The surface that the binder covers on the Bacteroidota RNA polymerase subunit sigma-70 is almost entirely helical. It combines leucines, tyrosines and other largely nonpolar side chains with several charged ones. The binder is a 65-residue minibinder that lays two helices against this surface. All structures and binding outcomes here are computed predictions, not experimental measurements.

Target sequence: MSIALAYTVPGQTNELQELIYGCMRNQRSAQEKLYHLFYPRMMGVVKRYIDHAEQAEEVLNNGFLRAFQKIDQYTFQGSFEGWLRKIVFHAVSDYVKQNARYNEKIMLVEKDQYIEKDHADRLYYAQLLEMVQSLPGATRSVFNMYVMEGYSHREIGKMLGISEGTSKWHLSEGRRILKDKIEKLQLHLKK

Starting binder: HRRRHRGGTAEDIEEERRERVRRRHLERMLADARELLATGELGGGTADEMRQVIKILESVLEDAQ

Each design is made from the best-ranked binder so far, called the reference, and is compared with it. The starting binder is the first reference.

## Design 1: position 55

K to W at position 55 is strongly disfavored by the calculation. In the reference, this lysine of the second helix lies against target M148 and hydrogen bonds to its backbone. With tryptophan, the binder cannot be placed reliably, so there are no new contacts to interpret. Loss of the hydrogen bond or the bulk of the ring may be responsible. K55 stays.

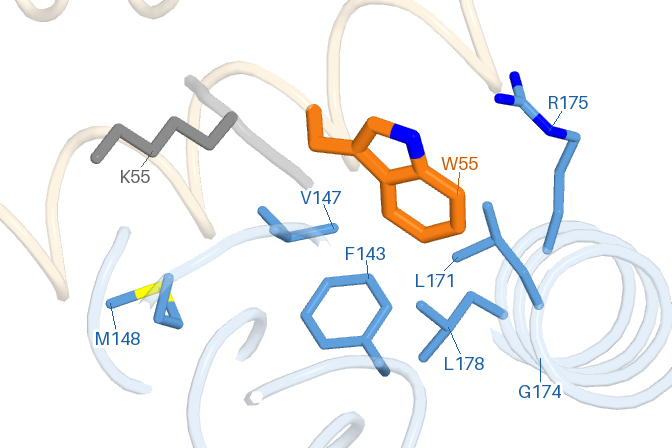
K to W at position 55, with the old side chain in gray, the new one in orange, and target residues including V147, M148 and R175 in blue. In every panel, a dashed line is a polar contact in that particular model; the description keeps to bonds found in a majority of the models.

## Design 2: position 60

With V to L at position 60, predicted binding is stronger. The valine, on the second helix, touches target L178 and K179; leucine keeps both and also reaches R175. Nearby, binder I56 trades target L129 for L128. The longer side chain probably fills the space beside the nonpolar stems of the arginine and lysine more completely. This design becomes the reference.

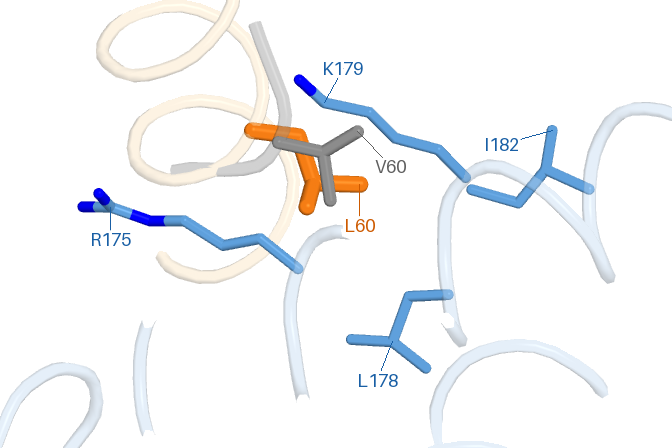
V to L at position 60, with target R175, L178, K179 and I182.

## Design 3: position 25

H to L at position 25 leaves predicted binding essentially unchanged. The histidine, on the first helix, rests against target Q186 and hydrogen bonds to it. Leucine cannot form that bond, but it stays against Q186 and adds target I182. The new nonpolar contact may offset the lost polar one. The reference keeps H25.

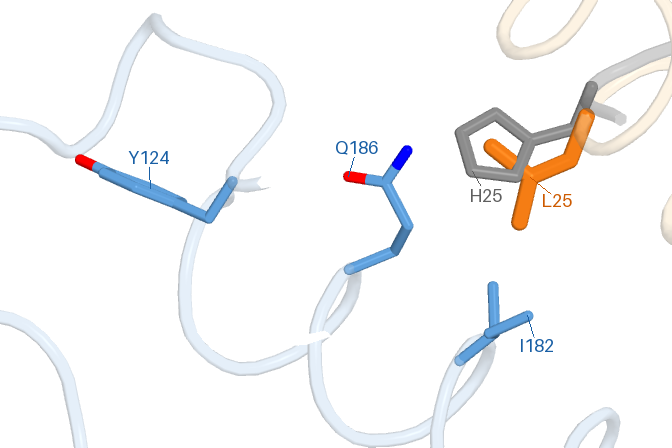
H to L at position 25, near target Y124, I182 and Q186.

## Design 4: positions 26 and 49

L to K at position 26, together with E to Q at position 49, ranks far worse. L26 on the first helix sits against target I182, which the lysine only grazes. On the second helix, Q49 meets target L129 as the glutamate does. The binder shifts, and its losses include the hydrogen bond from H25 to target Q186, although binder M29 gains target L128. A charge in place of a hydrophobic contact is a plausible cause, but the two effects cannot be separated. Neither replacement is kept.

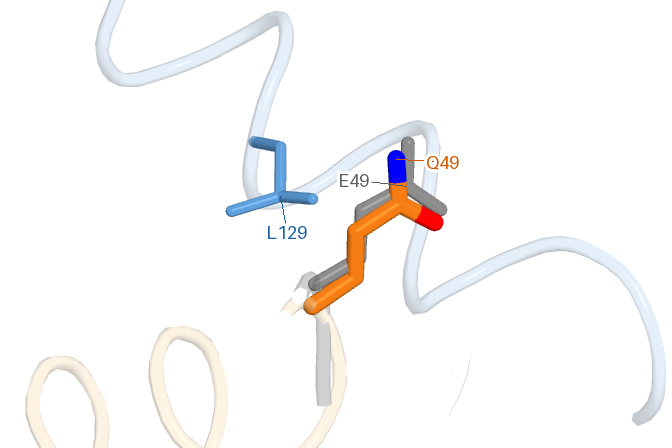
E to Q at position 49, beside target L129.

## Design 5: positions 52 and 59

The design with Q to E at position 52 and S to F at position 59 ranks about level with the reference. Both sit on the second helix. E52 retains target M148 and adds a salt bridge to target R48. F59 retains target V147 and spreads onto F143, L171 and R175, but gives up the serine's side-chain hydrogen bond to R175. Binder E62 also loses its salt bridge to that arginine. Gains and losses may cancel, and the reference stands.

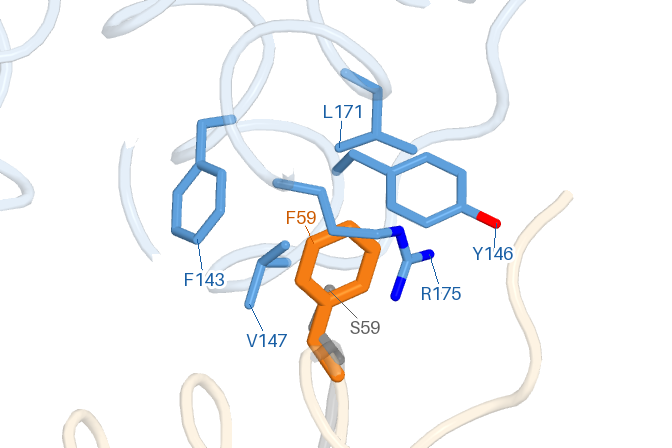
S to F at position 59, among target F143, V147, L171 and R175.

## Design 6: position 62

With E to N at position 62, predicted binding is about the same. The glutamate, near the end of the second helix, forms a salt bridge with target R175, whereas asparagine finds no lasting partner. The bridge seems to add little, perhaps because binder S59, L60 and D63 already engage the same arginine. E62 is retained.

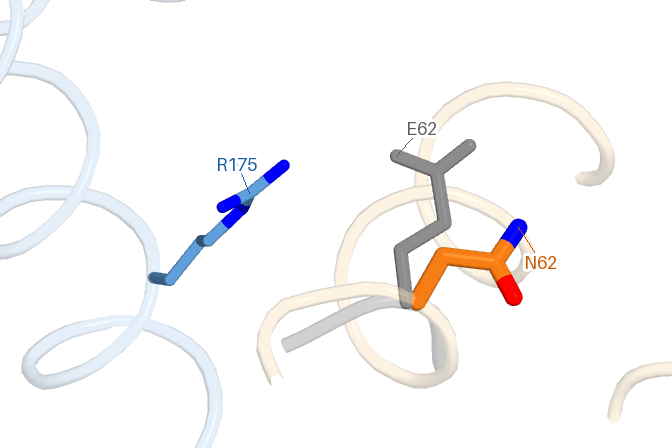
E to N at position 62, beside target R175.

## Design 7: positions 29 and 56

M to L at position 29 with I to L at position 56 is neither favored nor disfavored by the calculation. On the first helix, position 29 hydrogen bonds to target Y125 through its backbone, and leucine preserves this. On the second, L56 holds on to target L128, V132 and F143 but not M148, while binder L57 loses target L128. These similar hydrophobic side chains appear to be tolerated, though they are not carried forward.

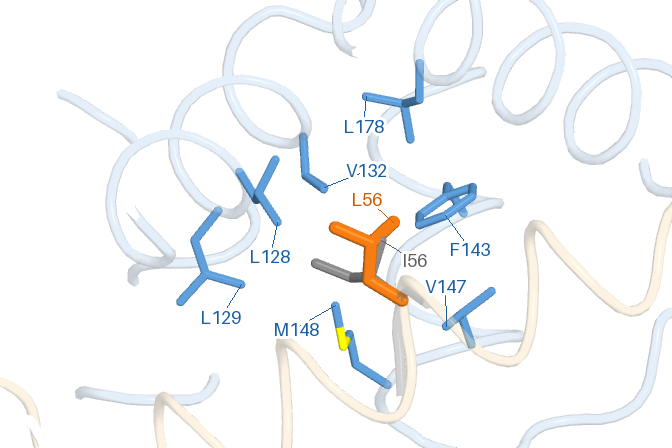
I to L at position 56, with target L128, V132, F143 and M148.

## Design 8: positions 50 and 64

Combining M to L at position 50 with A to P at position 64 leaves the modelled interaction much as it was. Leucine lies against target Y125 just as methionine does. A64 only brushes target K179, and proline makes no consistent contact. Proline usually disrupts a helix, but there is probably little to disrupt so near the end of the chain. The reference is unchanged.

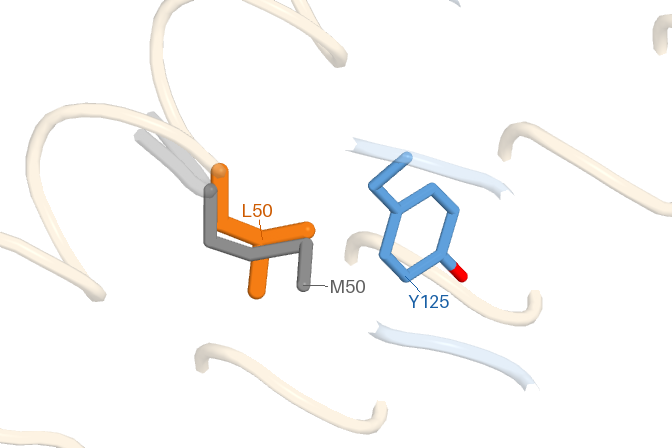
M to L at position 50, beside target Y125.

## Design 9: positions 22 and 63

R to I at position 22 and D to Y at position 63 together make no clear difference to predicted binding. On the first helix, R22 touches target K179 and pairs with E183; isoleucine instead rests on I182 and E183. On the second, Y63 lies against target R175 and K179, without the aspartate's salt bridge to K179. Either the two bridges matter little or the new packing makes up for them. Neither replacement is adopted.

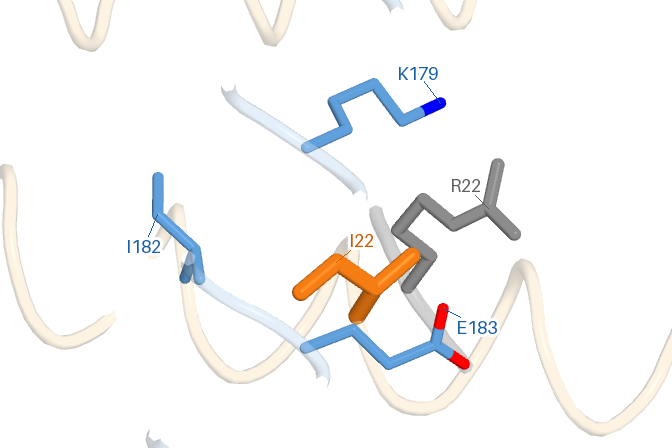
R to I at position 22, with target K179, I182 and E183.

## Design 10: position 62

E to D at position 62 ranks about the same as the reference. Aspartate keeps the negative charge but is one carbon shorter, and the salt bridge to target R175 disappears with nothing in its place. As in design 6, this ion pair looks dispensable. The reference again keeps E62.

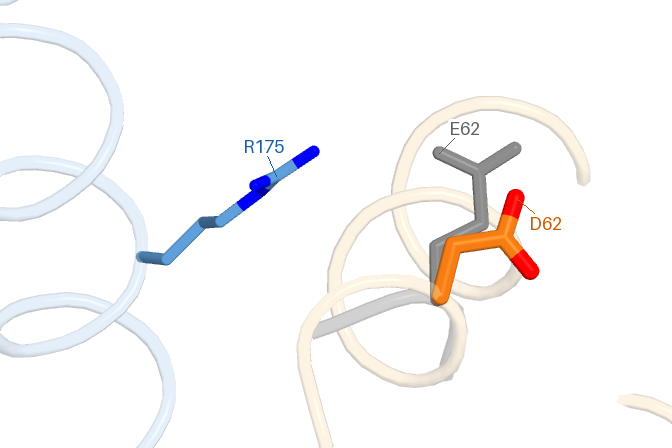
E to D at position 62, beside target R175.

## Design 11: position 57

After L to D at position 57, the modelled interaction gets weaker. This second-helix leucine presses against target L128, which aspartate hardly reaches. Binder Q52 gains target L129, but M29 and A33 on the first helix lose their backbone hydrogen bonds to target Y125. A short, charged side chain is costly to bury, and here it probably also unsettles the seating of the other helix. L57 stays.

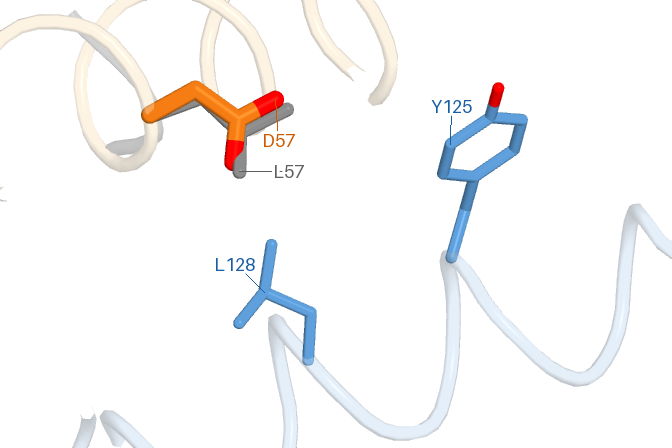
L to D at position 57, near target Y125 and L128.

## Design 12: positions 33 and 55

With A to I at position 33 and K to F at position 55, predicted binding is much weaker. I33 still touches target Y125, but the backbone hydrogen bonds to it from binder positions 33 and 29 are gone. F55 still touches target M148 but cannot hydrogen bond to its backbone. Isoleucine may crowd the tyrosine, and the aromatic ring at position 55 recalls design 1. Either or both could be at fault, and neither is kept.

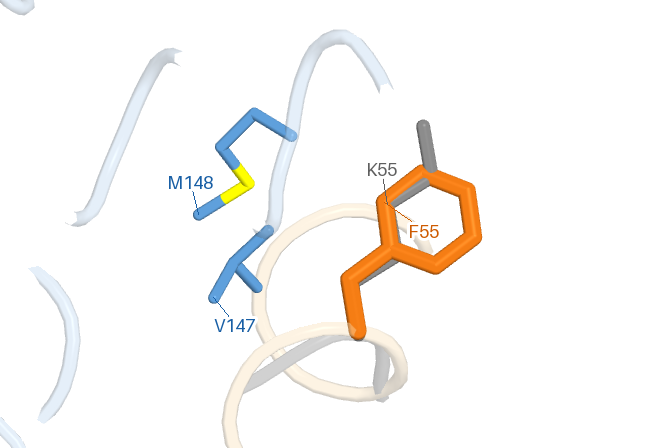
K to F at position 55, with target V147 and M148.

## Design 13: positions 25 and 49

H to V at position 25 plus E to Y at position 49 sharply reduces predicted binding. Valine stays against target Q186 without the histidine's hydrogen bond, and tyrosine takes over the glutamate's contact with target L129. These small differences do not explain so large a drop. Design 3 loses the same hydrogen bond harmlessly, which casts suspicion on Y49, although valine is also a poorer helix former than leucine. The reference stands.

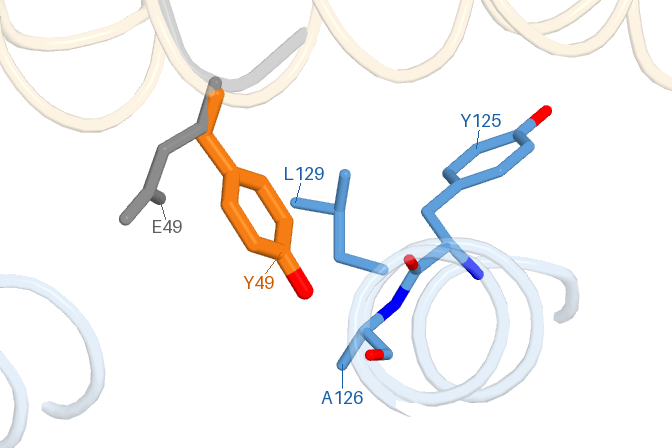
E to Y at position 49, with target Y125, A126 and L129 and the old binder laid onto the new pose.

## Design 14: position 45

G to L at position 45 is favored by the calculation. The glycine lies in the loop between the binder's helices and has no stable contact with the target. Leucine reaches target Y125 and A126. It likely extends the nonpolar cover around a tyrosine that both helices already touch. This design, carrying L45 and L60, becomes the reference.

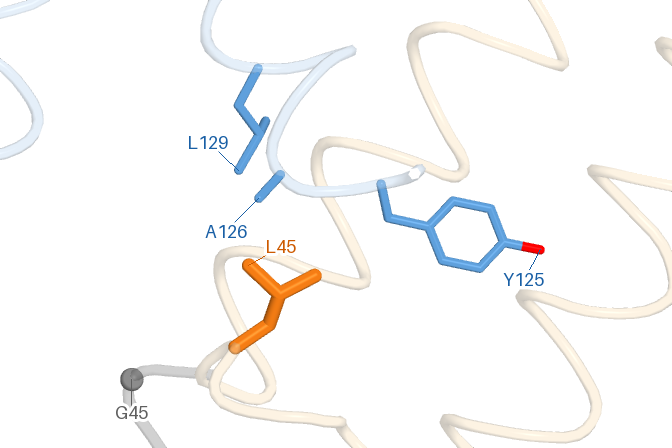
G to L at position 45, with target Y125, A126 and L129 and the old binder superimposed on the new pose.

## Design 15: positions 25 and 50

The pair H to M at position 25 and M to K at position 50 ranks worse. In the current reference, H25 hydrogen bonds to target Y124 and touches both Y124 and Q186; methionine lies against I182 and Q186 instead. Binder M29 also gains target I182. K50 loses the contact that M50 makes with target Y125. Since leucine is tolerated at both positions in earlier designs, the charge at position 50 is the likelier cause, though it is not tested alone. Both replacements are dropped.

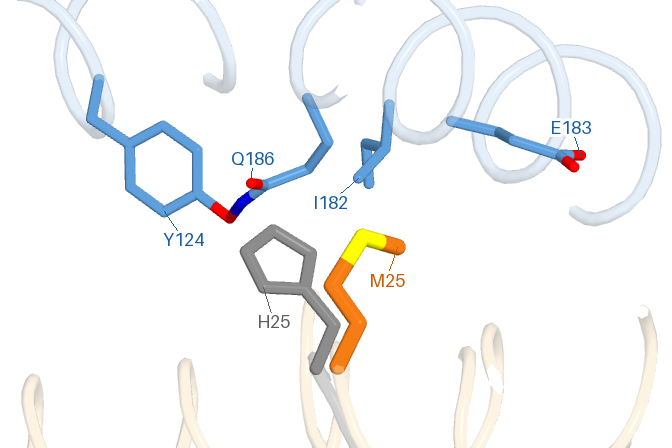
H to M at position 25, among target Y124, I182, E183 and Q186.

## Design 16: positions 22 and 64

Making R to L at position 22 along with A to M at position 64 improves predicted binding. L22 gives up the salt bridge to target E183 but lies against both E183 and K179. M64 reaches K179 from the end of the second helix, where alanine has no lasting contact, and binder M29 now leans on target Y125. Flanking the stem of K179 with nonpolar groups may account for the gain, but the credit belongs to the pair. Both enter the reference.

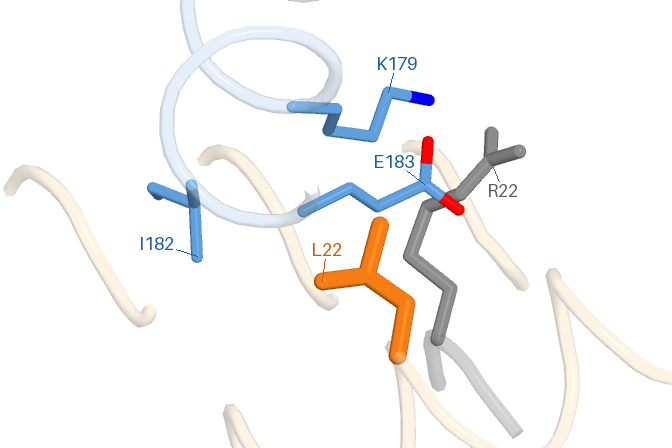
R to L at position 22, with target K179, I182 and E183.

## Design 17: position 53

V to Y at position 53 makes the modelled interaction far weaker. The valine, on the second helix, sits against target Y125 and L129. Tyrosine meets Y125 and L128 instead, the binder shifts, and its M29 and A33 lose their backbone hydrogen bonds to Y125. The ring is probably too large for the space that valine fills. V53 stays.

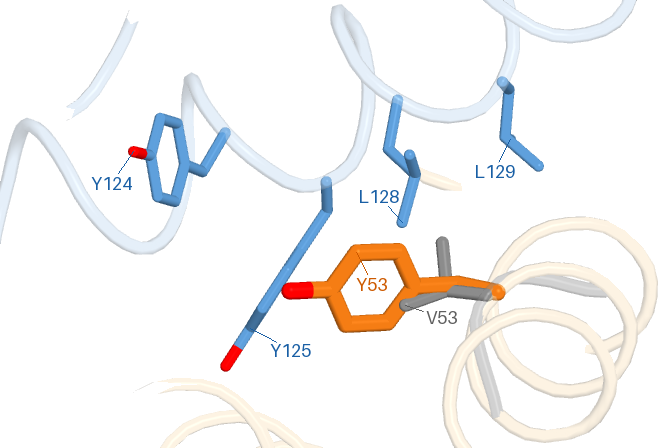
V to Y at position 53, with target Y124, Y125, L128 and L129 and the old binder overlaid on the new pose.

## Design 18: position 52

After Q to A at position 52, predicted binding is effectively unchanged. The glutamine touches target R48 and M148 and hydrogen bonds to the arginine, while alanine keeps only M148. Together with design 5, this suggests that engaging target R48 from here contributes little. The reference keeps Q52.

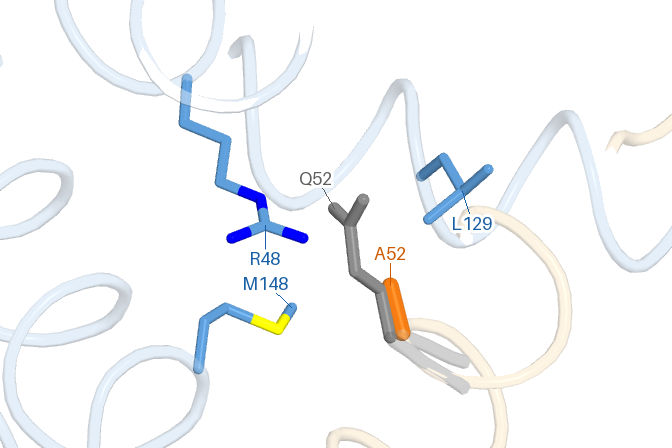
Q to A at position 52, near target R48, L129 and M148.

## The resulting binder

The best design overall is design 16, which ranks far better than the start and has a confidently predicted interface. It carries R to L at position 22, G to L at position 45, V to L at position 60 and A to M at position 64.

Final binder: HRRRHRGGTAEDIEEERRERVLRRHLERMLADARELLATGELGGLTADEMRQVIKILESLLEDMQ

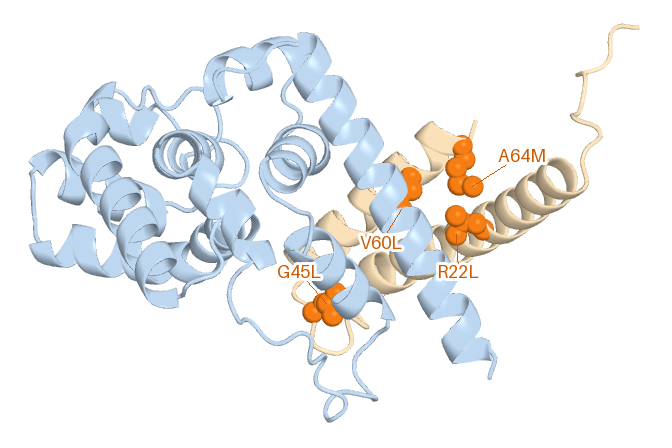
The whole final complex, with the target in pale blue, the binder in pale orange and the side chains that differ from the start as orange spheres.

## What this target wants from a binder

The predictions favor nonpolar side chains of moderate size in two areas. Around target Y125, L128 and L129, they favor binder leucines at positions 45 and 57, a compact valine at 53, and methionine or leucine at 29 and 50. The best design also keeps a small alanine at 33, and every design that loses the backbone hydrogen bonds to Y125 ranks worse. Along target R175 to E183, the predictions favor leucine at binder position 60 and the combination of L22 and M64, with L26 retained against target I182. Between these areas, isoleucine or leucine at binder position 56 covers target V132 and F143, and lysine at 55 hydrogen bonds to the backbone of target M148.

The polar contacts from binder positions 22, 52 and 62 appear to be optional. The calculation argues against tryptophan at 55, tyrosine at 53 and aspartate at 57. With less certainty, because they occur only in pairs, it also argues against lysine at 26 or 50, isoleucine at 33, phenylalanine at 55, and glutamine or tyrosine in place of E49.